User: What surface does this nanobody cover on its target, a peptidoglycan binding-like domain-containing protein?

Target: MDIQEDTLAPIVIDLGTARKGQLDESWLRMFGGWIKILLKSMFGDVDIPVKVRGTPSEIRSFAGALNGEKNYMQALQQYGLNDKKTYANKYTLNKSIEKFEKTTGLKWPFK

Starting nanobody: DVQLQASGGGSVQAGGSLRLSCVASQNISRFYNVGWYRQVPGSQRERVALITVARIIYAGSVEGRFTISRDNAKNSIYLQMNNLKPEDSAVYYCRAFSLGFYWGQGTQVTVSS

Modelled complex:
Amino acid sequence: MDIQEDTLAPIVIDLGTARKGQLDESWLRMFGGWIKILLKSMFGDVDIPVKVRGTPSEIRSFAGALNGEKNYMQALQQYGLNDKKTYANKYTLNKSIEKFEKTTGLKWPFK
Amino acid sequence: DVQLQASGGGSVQAGGSLRLSCVASQNISRFYNVGWYRQVPGSQRERVALITVARIIYAGSVEGRFTISRDNAKNSIYLQMNNLKPEDSAVYYCRAFSLGFYWGQGTQVTVSS
């Protein structure tokens, strides 16, 4: 198999997959990989295009969970694991994940 | 909807300096990363410099000569390019990342020997 970065199509994440009756274990496994890529992209470890589709509320809740991951990782780096600010960011992240899962019917891969 | 407007390109002799600017239509603090890419005809865009959530990353060919910065109050991203070389000639693009990639229009940089 010959993989060339210059010819890779964007990864498309359809947040409406559960709503459309198309959700299965294979899709959830791929979703976990796509989220890992997005998180790596925040830190510059990869540079792979990603396109997100969904209703406005689906997209907003997804952005909330991703922003929660960002804030938690930044708090871990700045304050360490055993700090009130890190605990607060973890709590906020968990609430954002709950909202995402309720809005989309999808399962967040990192809890 | 995010729009990015890049400027500051031009022609300069080798060893010279240029400063590129990129103004965003939205508050840039909401992006997960912002950066500059460049492209010569017939090649893919390559990353030049990136401000991430954790650190700043430079391409090896520009490290020590280029400096990326951001000014959240002005919704602006900058690329200071010093000691320019003919191989730095390219169209330069700013890019922002949040749920997708948002690209500015290109600005031409031409470095003559």
């Amino acid at each position: 198999m010959d993989i060339q970065e210059d010819t890779l199509a964007p990864i498309v994440i359809d947040l409406g997959t559960a709503r459309k009756g198309q959700l299965d274990e294979s899709w959830l496994r791929m979703f976990g990989g796509w989220i890992k890529i997005l998180l790596k992209s925040m830190f510059g470890d990869v540079d792979i295009p990603v396109k997100v589709r969904g209703t406005p509320s689906e997209i907003r809740s997804f952005a909330g969970a991703l922003n929660g991951e960002k804030n938690y990782m930044q708090a871990l780096q700045q304050y360490g694991l055993n700090d009130k600010k890190t605990y607060a960011n973890k709590y906020t992240l968990n609430k954002s994940i709950e909202k995402f899962e309720k809005t989309t019917g999808l399962k967040w891969p990192f809890k | 909807d995010v729009q990015l407007q890049a400027s500051g390109g031009g022609s300069v002799q080798a060893g010279g300096s240029l400063r590129l600017s990129c103004v965003a239509s939205q508050n840039i603090s909401r992006f997960y990363n912002v950066g500059w890419y460049r492209q010569v005809p017939g090649s893919q865009r390559e990353r030049v410099a990136l401000i991430t959530v954790a650190r700043i990353i430079y391409a090896g060919s520009v490290e020590g000569r280029f400096t990326i910065s951001r000014d959240n109050a002005k919704n602006s991203i900058y690329l200071q390019m010093n000691n320019l070389k003919p191989e730095d000639s390219a169209v330069y693009y700013c890019r922002a990342f949040s749920l997708g990639f948002y690209w500015g229009q290109g600005t031409q940089v031409t470095v003559s020997s």

Expert: It covers a largely hydrophobic helical patch around the target's Leu38, Met42, Phe43 and Phe62, plus the adjoining loop carrying Asp47. Numbering is sequential along each chain, with no antibody scheme. Every structure and outcome here is computed rather than measured.

User: What do Y32R and F97S do together?

Expert: This mutant is far inferior by the score. CDR1's Tyr32 and CDR3's Phe97 both lie against target Met42, and without them no reliable complex emerges. Stripping two rings from a greasy patch is a plausible cause.

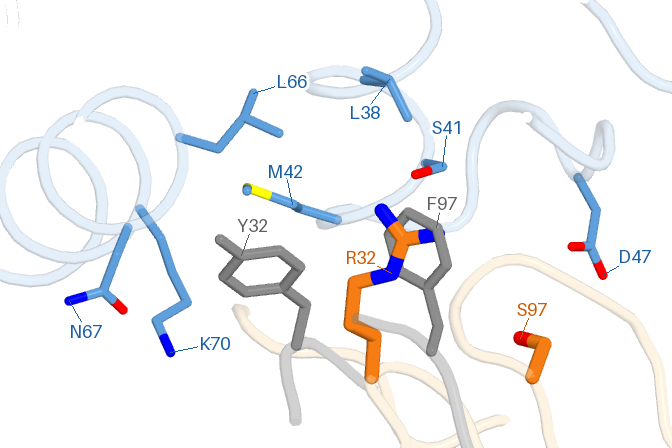
Y32R and F97S near target Leu38, Ser41 and Met42, with old side chains gray, new ones orange and target residues blue. Throughout, dashed lines are the polar contacts of just the one model drawn; the description keeps to bonds found in a majority of the models.

User: And T52S in CDR2?

Expert: It is predicted to be neutral, so the parent sequence keeps threonine. Serine still touches target Phe43 and adds a hydrogen bond to its backbone, to no evident advantage.

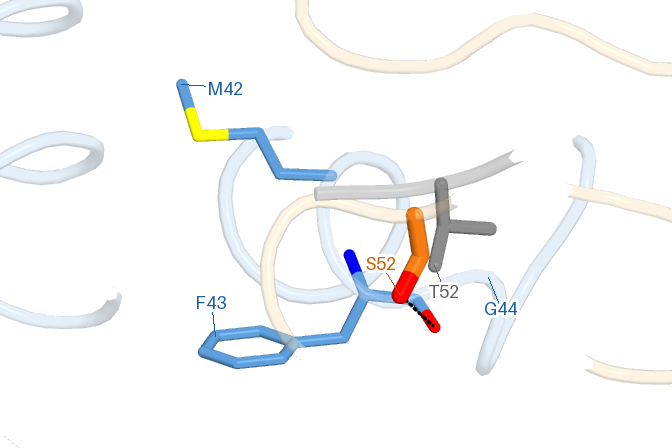
T52S beside target Met42, Phe43 and Gly44.

User: What about Y32V with V53M?

Expert: The pair is predicted to be strongly deleterious. CDR2's Val53 normally nestles among target Met42, Phe43 and Lys70, while Tyr32 covers Met42. The mutant has no dependable pose, so neither mutation can be singled out.

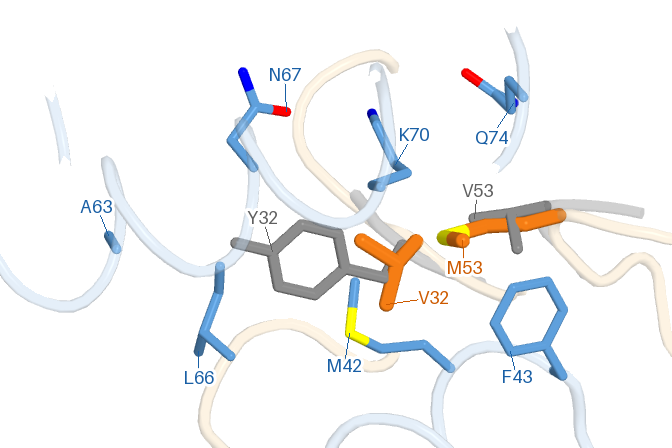
Y32V and V53M near target Met42, Phe43 and Lys70.

User: How does L99W in CDR3 fare?

Expert: It is inferior by the score. Leucine rests on target Phe62, while tryptophan also reaches Leu38, Val52, Ala63 and Leu66. Wider contact need not mean better fit, and the ring may be too bulky here.

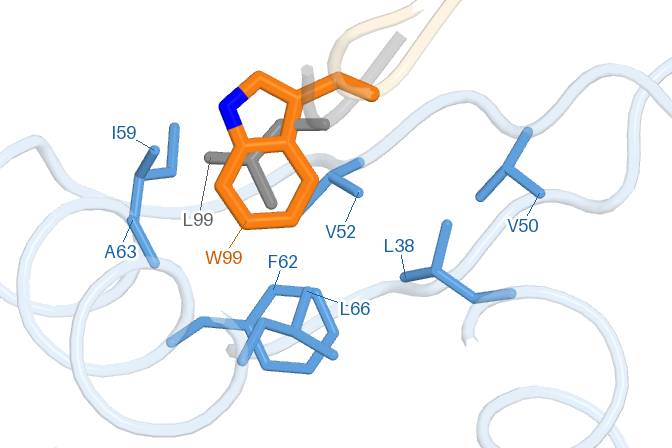
L99W among target Leu38, Phe62 and Leu66.

User: And L99I with F101I?

Expert: These mutations are predicted to be deleterious. Ile99 reaches target Val52, Phe62 and Ala63, but CDR3's Ile101 retains only Pro49, where phenylalanine also covers Ile48. The smaller footprint may be the cost.

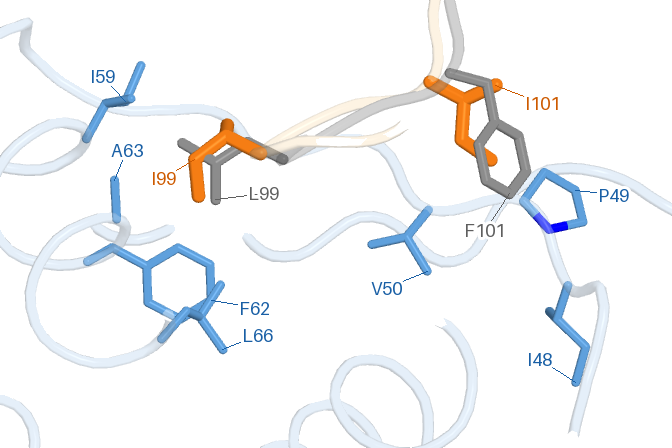
L99I and F101I near target Ile48, Pro49 and Phe62.

User: What follows from Y32M and I57Y?

Expert: The result is far inferior by the score. Met32 meets target Met42, Leu66 and Lys70, but CDR2's Tyr57 gives up isoleucine's packing on target Gly44 and only grazes Phe43. Framework Tyr37 also loses its hydrogen bond to target Asp47, suggesting a disturbed grip on the loop.

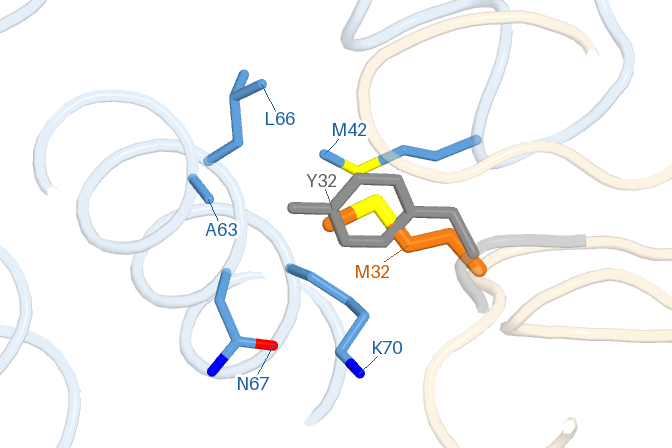
Y32M beside target Met42, Leu66 and Lys70.

User: How about L50M and V53L, both in CDR2?

Expert: They are predicted to be deleterious. Either residue at 50 merely brushes target Gly44. Leu53 keeps valine's packing but loses the backbone hydrogen bonds to target Met42 and Gln74, perhaps because its shape shifts the loop.

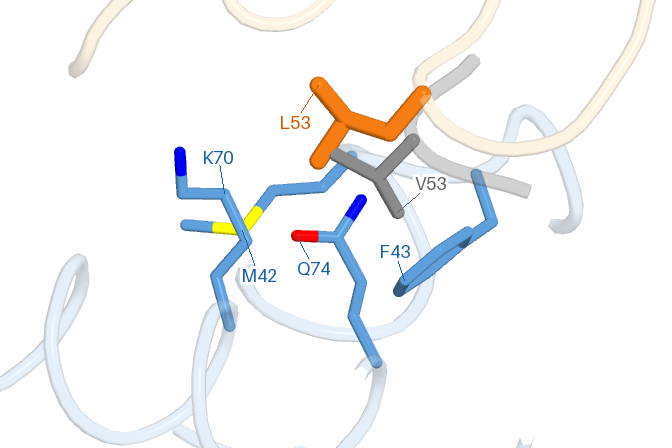
V53L among target Met42, Phe43, Lys70 and Gln74.

User: And V53I with S98Y?

Expert: This mutant is superior by the score and becomes the parent sequence. Isoleucine, beta-branched like valine, preserves the packing and both backbone bonds. CDR3's Tyr98 skims target Ala63, where serine had no stable partner, and framework Arg47 gains a salt bridge to target Asp47. Either mutation could be responsible.

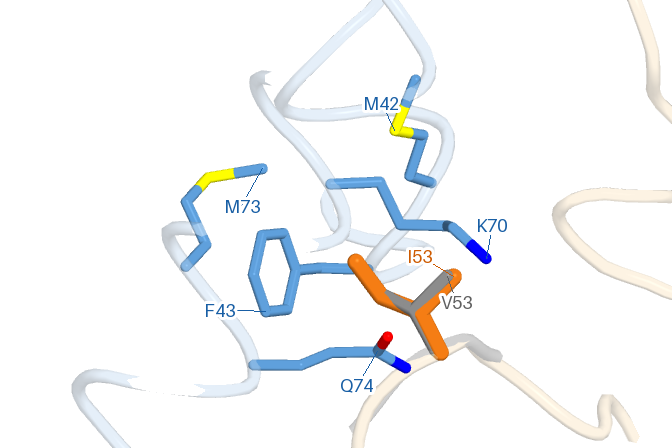
V53I among target Met42, Phe43, Lys70 and Gln74.

User: What do R95Y and F97I do in CDR3?

Expert: They are predicted to be strongly deleterious. Tyr95 cannot reproduce arginine's salt bridge to target Asp47, and Ile97 hardly reaches Ser41, where phenylalanine covers Leu38, Ser41 and Met42. A new backbone bond from binder Phe101 to target Val50 apparently cannot compensate.

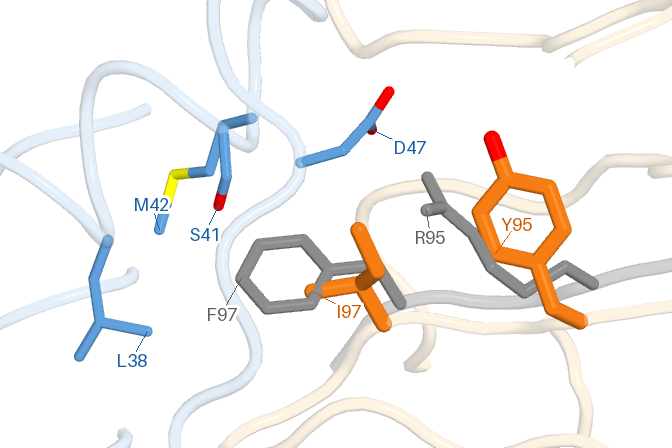
R95Y and F97I near target Leu38, Met42 and Asp47.

User: What about Y32W with A54Q?

Expert: The pair is predicted to be beneficial, and both are carried forward. Tyr32 touches target Met42 and Lys70; tryptophan spans Met42, Leu66 and Asn67, hydrogen-bonding to the last. CDR2's Gln54 keeps alanine's contact with target Phe43 and bonds to Gln77. These gains seem to outweigh binder Ile53's lost backbone bond to Met42.

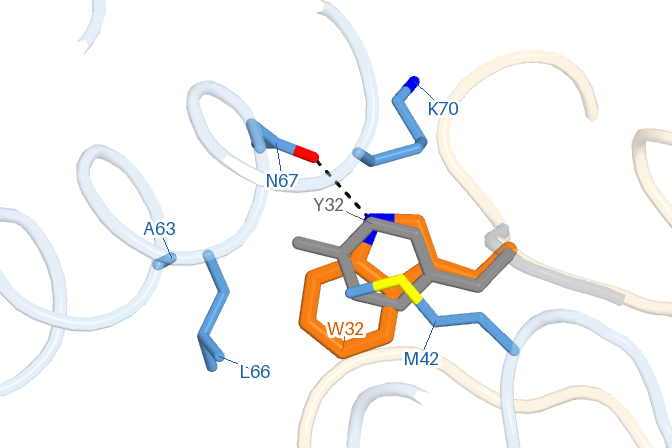
Y32W beside target Met42, Leu66 and Asn67.

User: And F101T alone?

Expert: It is far inferior by the score. Phenylalanine lies across target Asp47, Ile48 and Pro49, while threonine scarcely touches Pro49 and Val50. Binder Arg47 also loses its salt bridge, so the ring probably steadies this whole loop.

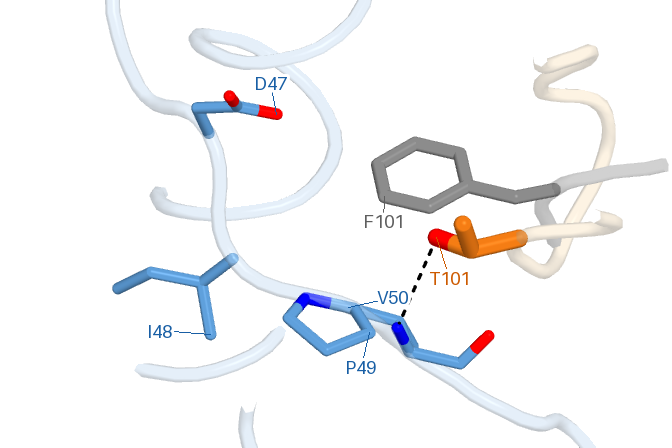
F101T beside target Asp47, Ile48, Pro49 and Val50.

User: How does Q54W compare?

Expert: It is about level by the score, and glutamine stays. Tryptophan trades the hydrogen bond to target Gln77 for packing that extends from Phe43 to Met73, Gln74 and Gln77. This position appears tolerant.

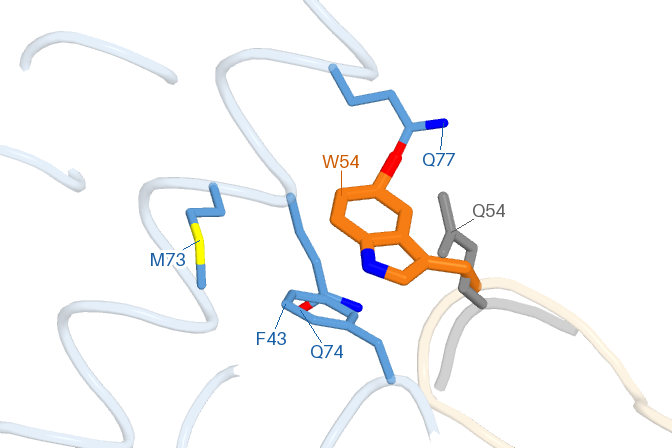
Q54W near target Phe43, Met73, Gln74 and Gln77.

User: What happens with I53L and F101L?

Expert: A strongly deleterious effect is predicted. Leu53 keeps target Phe43 and Lys70 but drops Gln74, and Leu101 holds only Pro49. Binder Arg47's salt bridge again disappears along with the ring at 101.

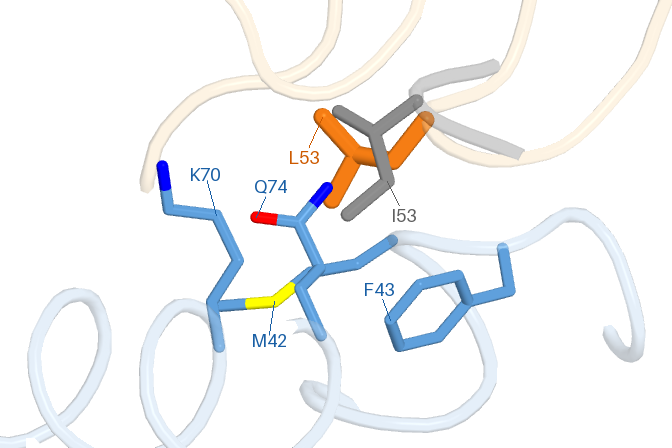
I53L near target Phe43, Lys70 and Gln74.

User: And I53F with Y98S?

Expert: This mutant is far inferior by the score. Phe53 loses target Gln74, and Ser98 gives up tyrosine's light contact with Ala63 and Asn67. Binder Arg55 gains a salt bridge to target Asp45 while binder Arg47 loses its own, suggesting a shifted pose.

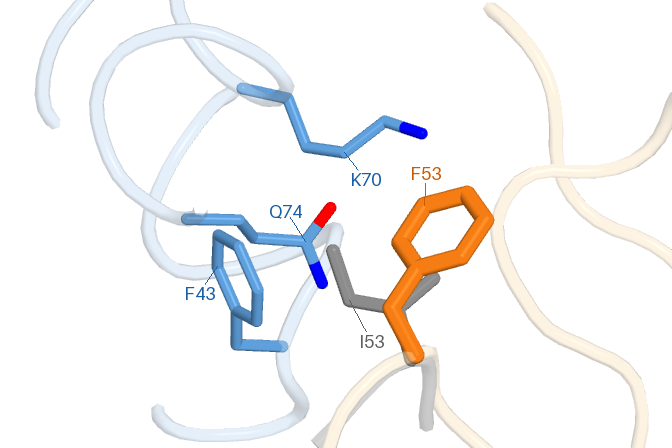
I53F near target Phe43, Lys70 and Gln74.

User: What does G100E do in CDR3?

Expert: It is predicted to be beneficial and joins the parent sequence. Glycine only brushes target Val50, whereas glutamate packs against Lys51 and hydrogen-bonds to the Val52 backbone. Anchoring on this strand may settle CDR3, since binder Tyr98 now packs on target Ala63 and bonds to Asn67.

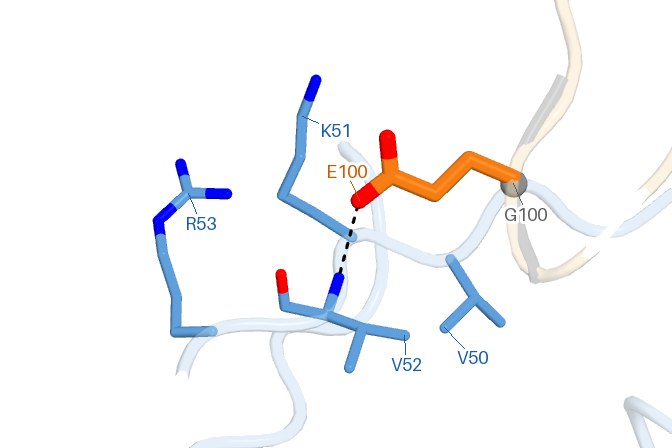
G100E along target Val50, Lys51 and Val52.

User: How about I57V and L99F?

Expert: Together they are far inferior by the score. The shorter Val57 lets go of target Gly44. Phe99 adds Leu66 to leucine's contacts with target Val52, Phe62 and Ala63, but binder Phe97 and Tyr98 lose packing, possibly through crowding.

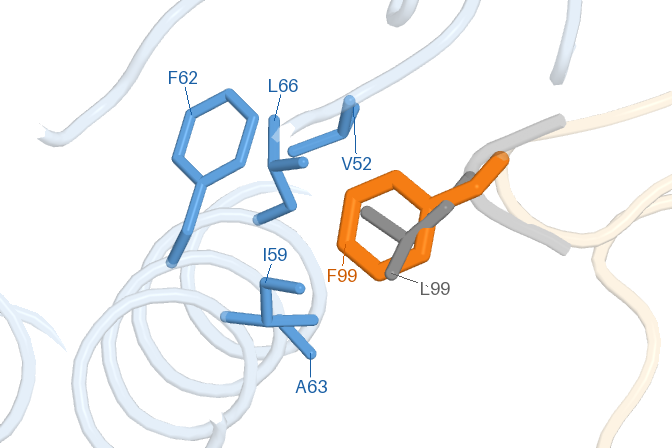
L99F among target Val52, Phe62, Ala63 and Leu66.

User: And N33W with E100F?

Expert: The prediction is strongly deleterious, with no trustworthy pose. CDR1's Asn33 bonds to the backbone of target Ser41 and Met42, as Glu100 does to Val52. Bulky rings are unlikely to replace those polar anchors.

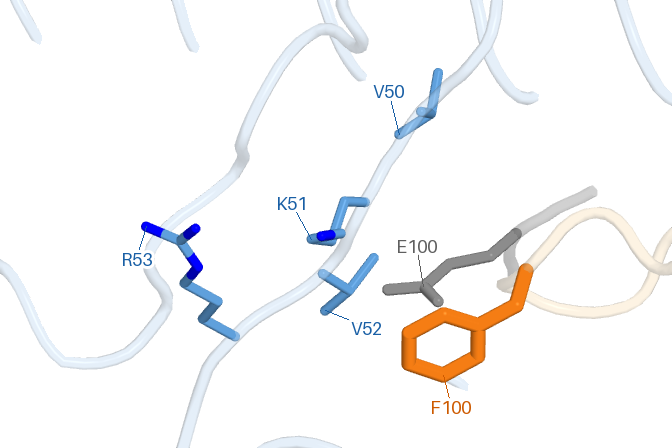
E100F along target Val50, Lys51 and Val52.

User: What about W32F with I53F?

Expert: The mutant is inferior by the score. Phe32 loses target Leu66 and, lacking tryptophan's ring NH, cannot hydrogen-bond to Asn67. Phe53 touches target Lys70 and Gln74 but leaves Phe43. Either loss could matter.

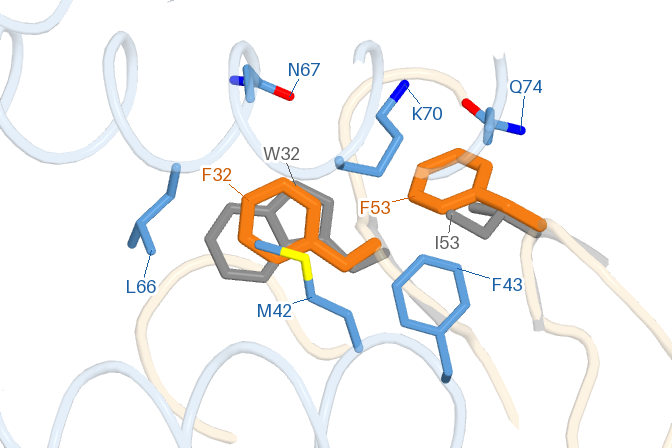
W32F and I53F near target Phe43, Leu66, Asn67 and Lys70.

User: And R95L with Y98L?

Expert: They are predicted to be deleterious. Neither leucine finds a lasting partner, so Arg95's salt bridge to target Asp47 goes, as do Tyr98's packing on Ala63 and bond to Asn67. Both sites seem to favor reach and a polar tip.

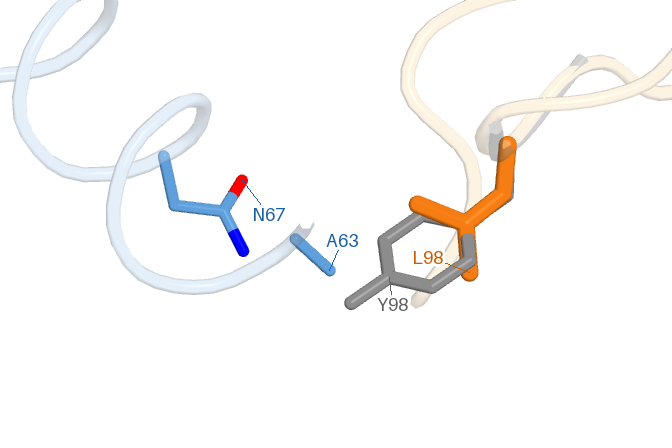
Y98L near target Ala63 and Asn67.

User: Which design comes out best overall?

Expert: The one carrying Y32W, V53I, A54Q, S98Y and G100E, which is far superior to the start by the score and has a confidently predicted interface.

Final nanobody: DVQLQASGGGSVQAGGSLRLSCVASQNISRFWNVGWYRQVPGSQRERVALITIQRIIYAGSVEGRFTISRDNAKNSIYLQMNNLKPEDSAVYYCRAFYLEFYWGQGTQVTVSS

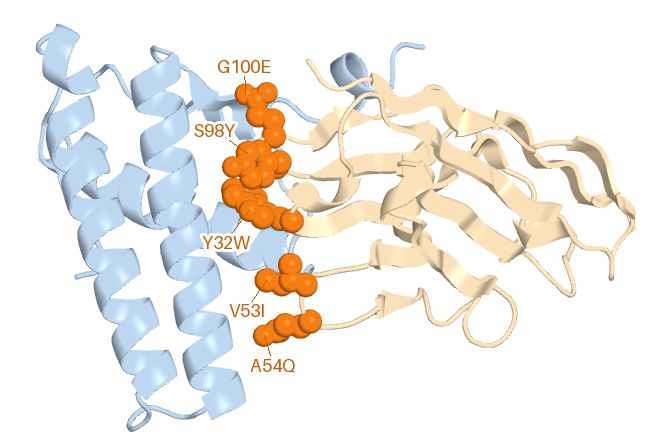
The final complex, with the target pale blue, the binder pale orange and side chains differing from the start as orange spheres.

User: So what does this target want from a binder?

Expert: The predictions favor well-fitted hydrophobic packing edged with polar anchors. On the helices, that means binder Trp32 and Phe97 over target Met42, beta-branched Ile53 against Phe43, and moderately sized Leu99 on Phe62. The target's loop favors a ring at binder 101, Ile57 against Gly44, and binder Tyr37, Arg47 and Arg95 around its Asp47. Binder Asn33 and Glu100 supply hydrogen bonds to the target backbone, and Tyr98 one to Asn67, while positions 52 and 54 allow some variation.

The predictions argue against shrinking Phe101, placing an aromatic at 99, using leucine, methionine or phenylalanine at 53, and removing the polar anchors. Much of this rests on paired mutations, so the clearest individual evidence is for keeping Phe101, choosing glutamate over glycine at 100 and avoiding tryptophan at 99.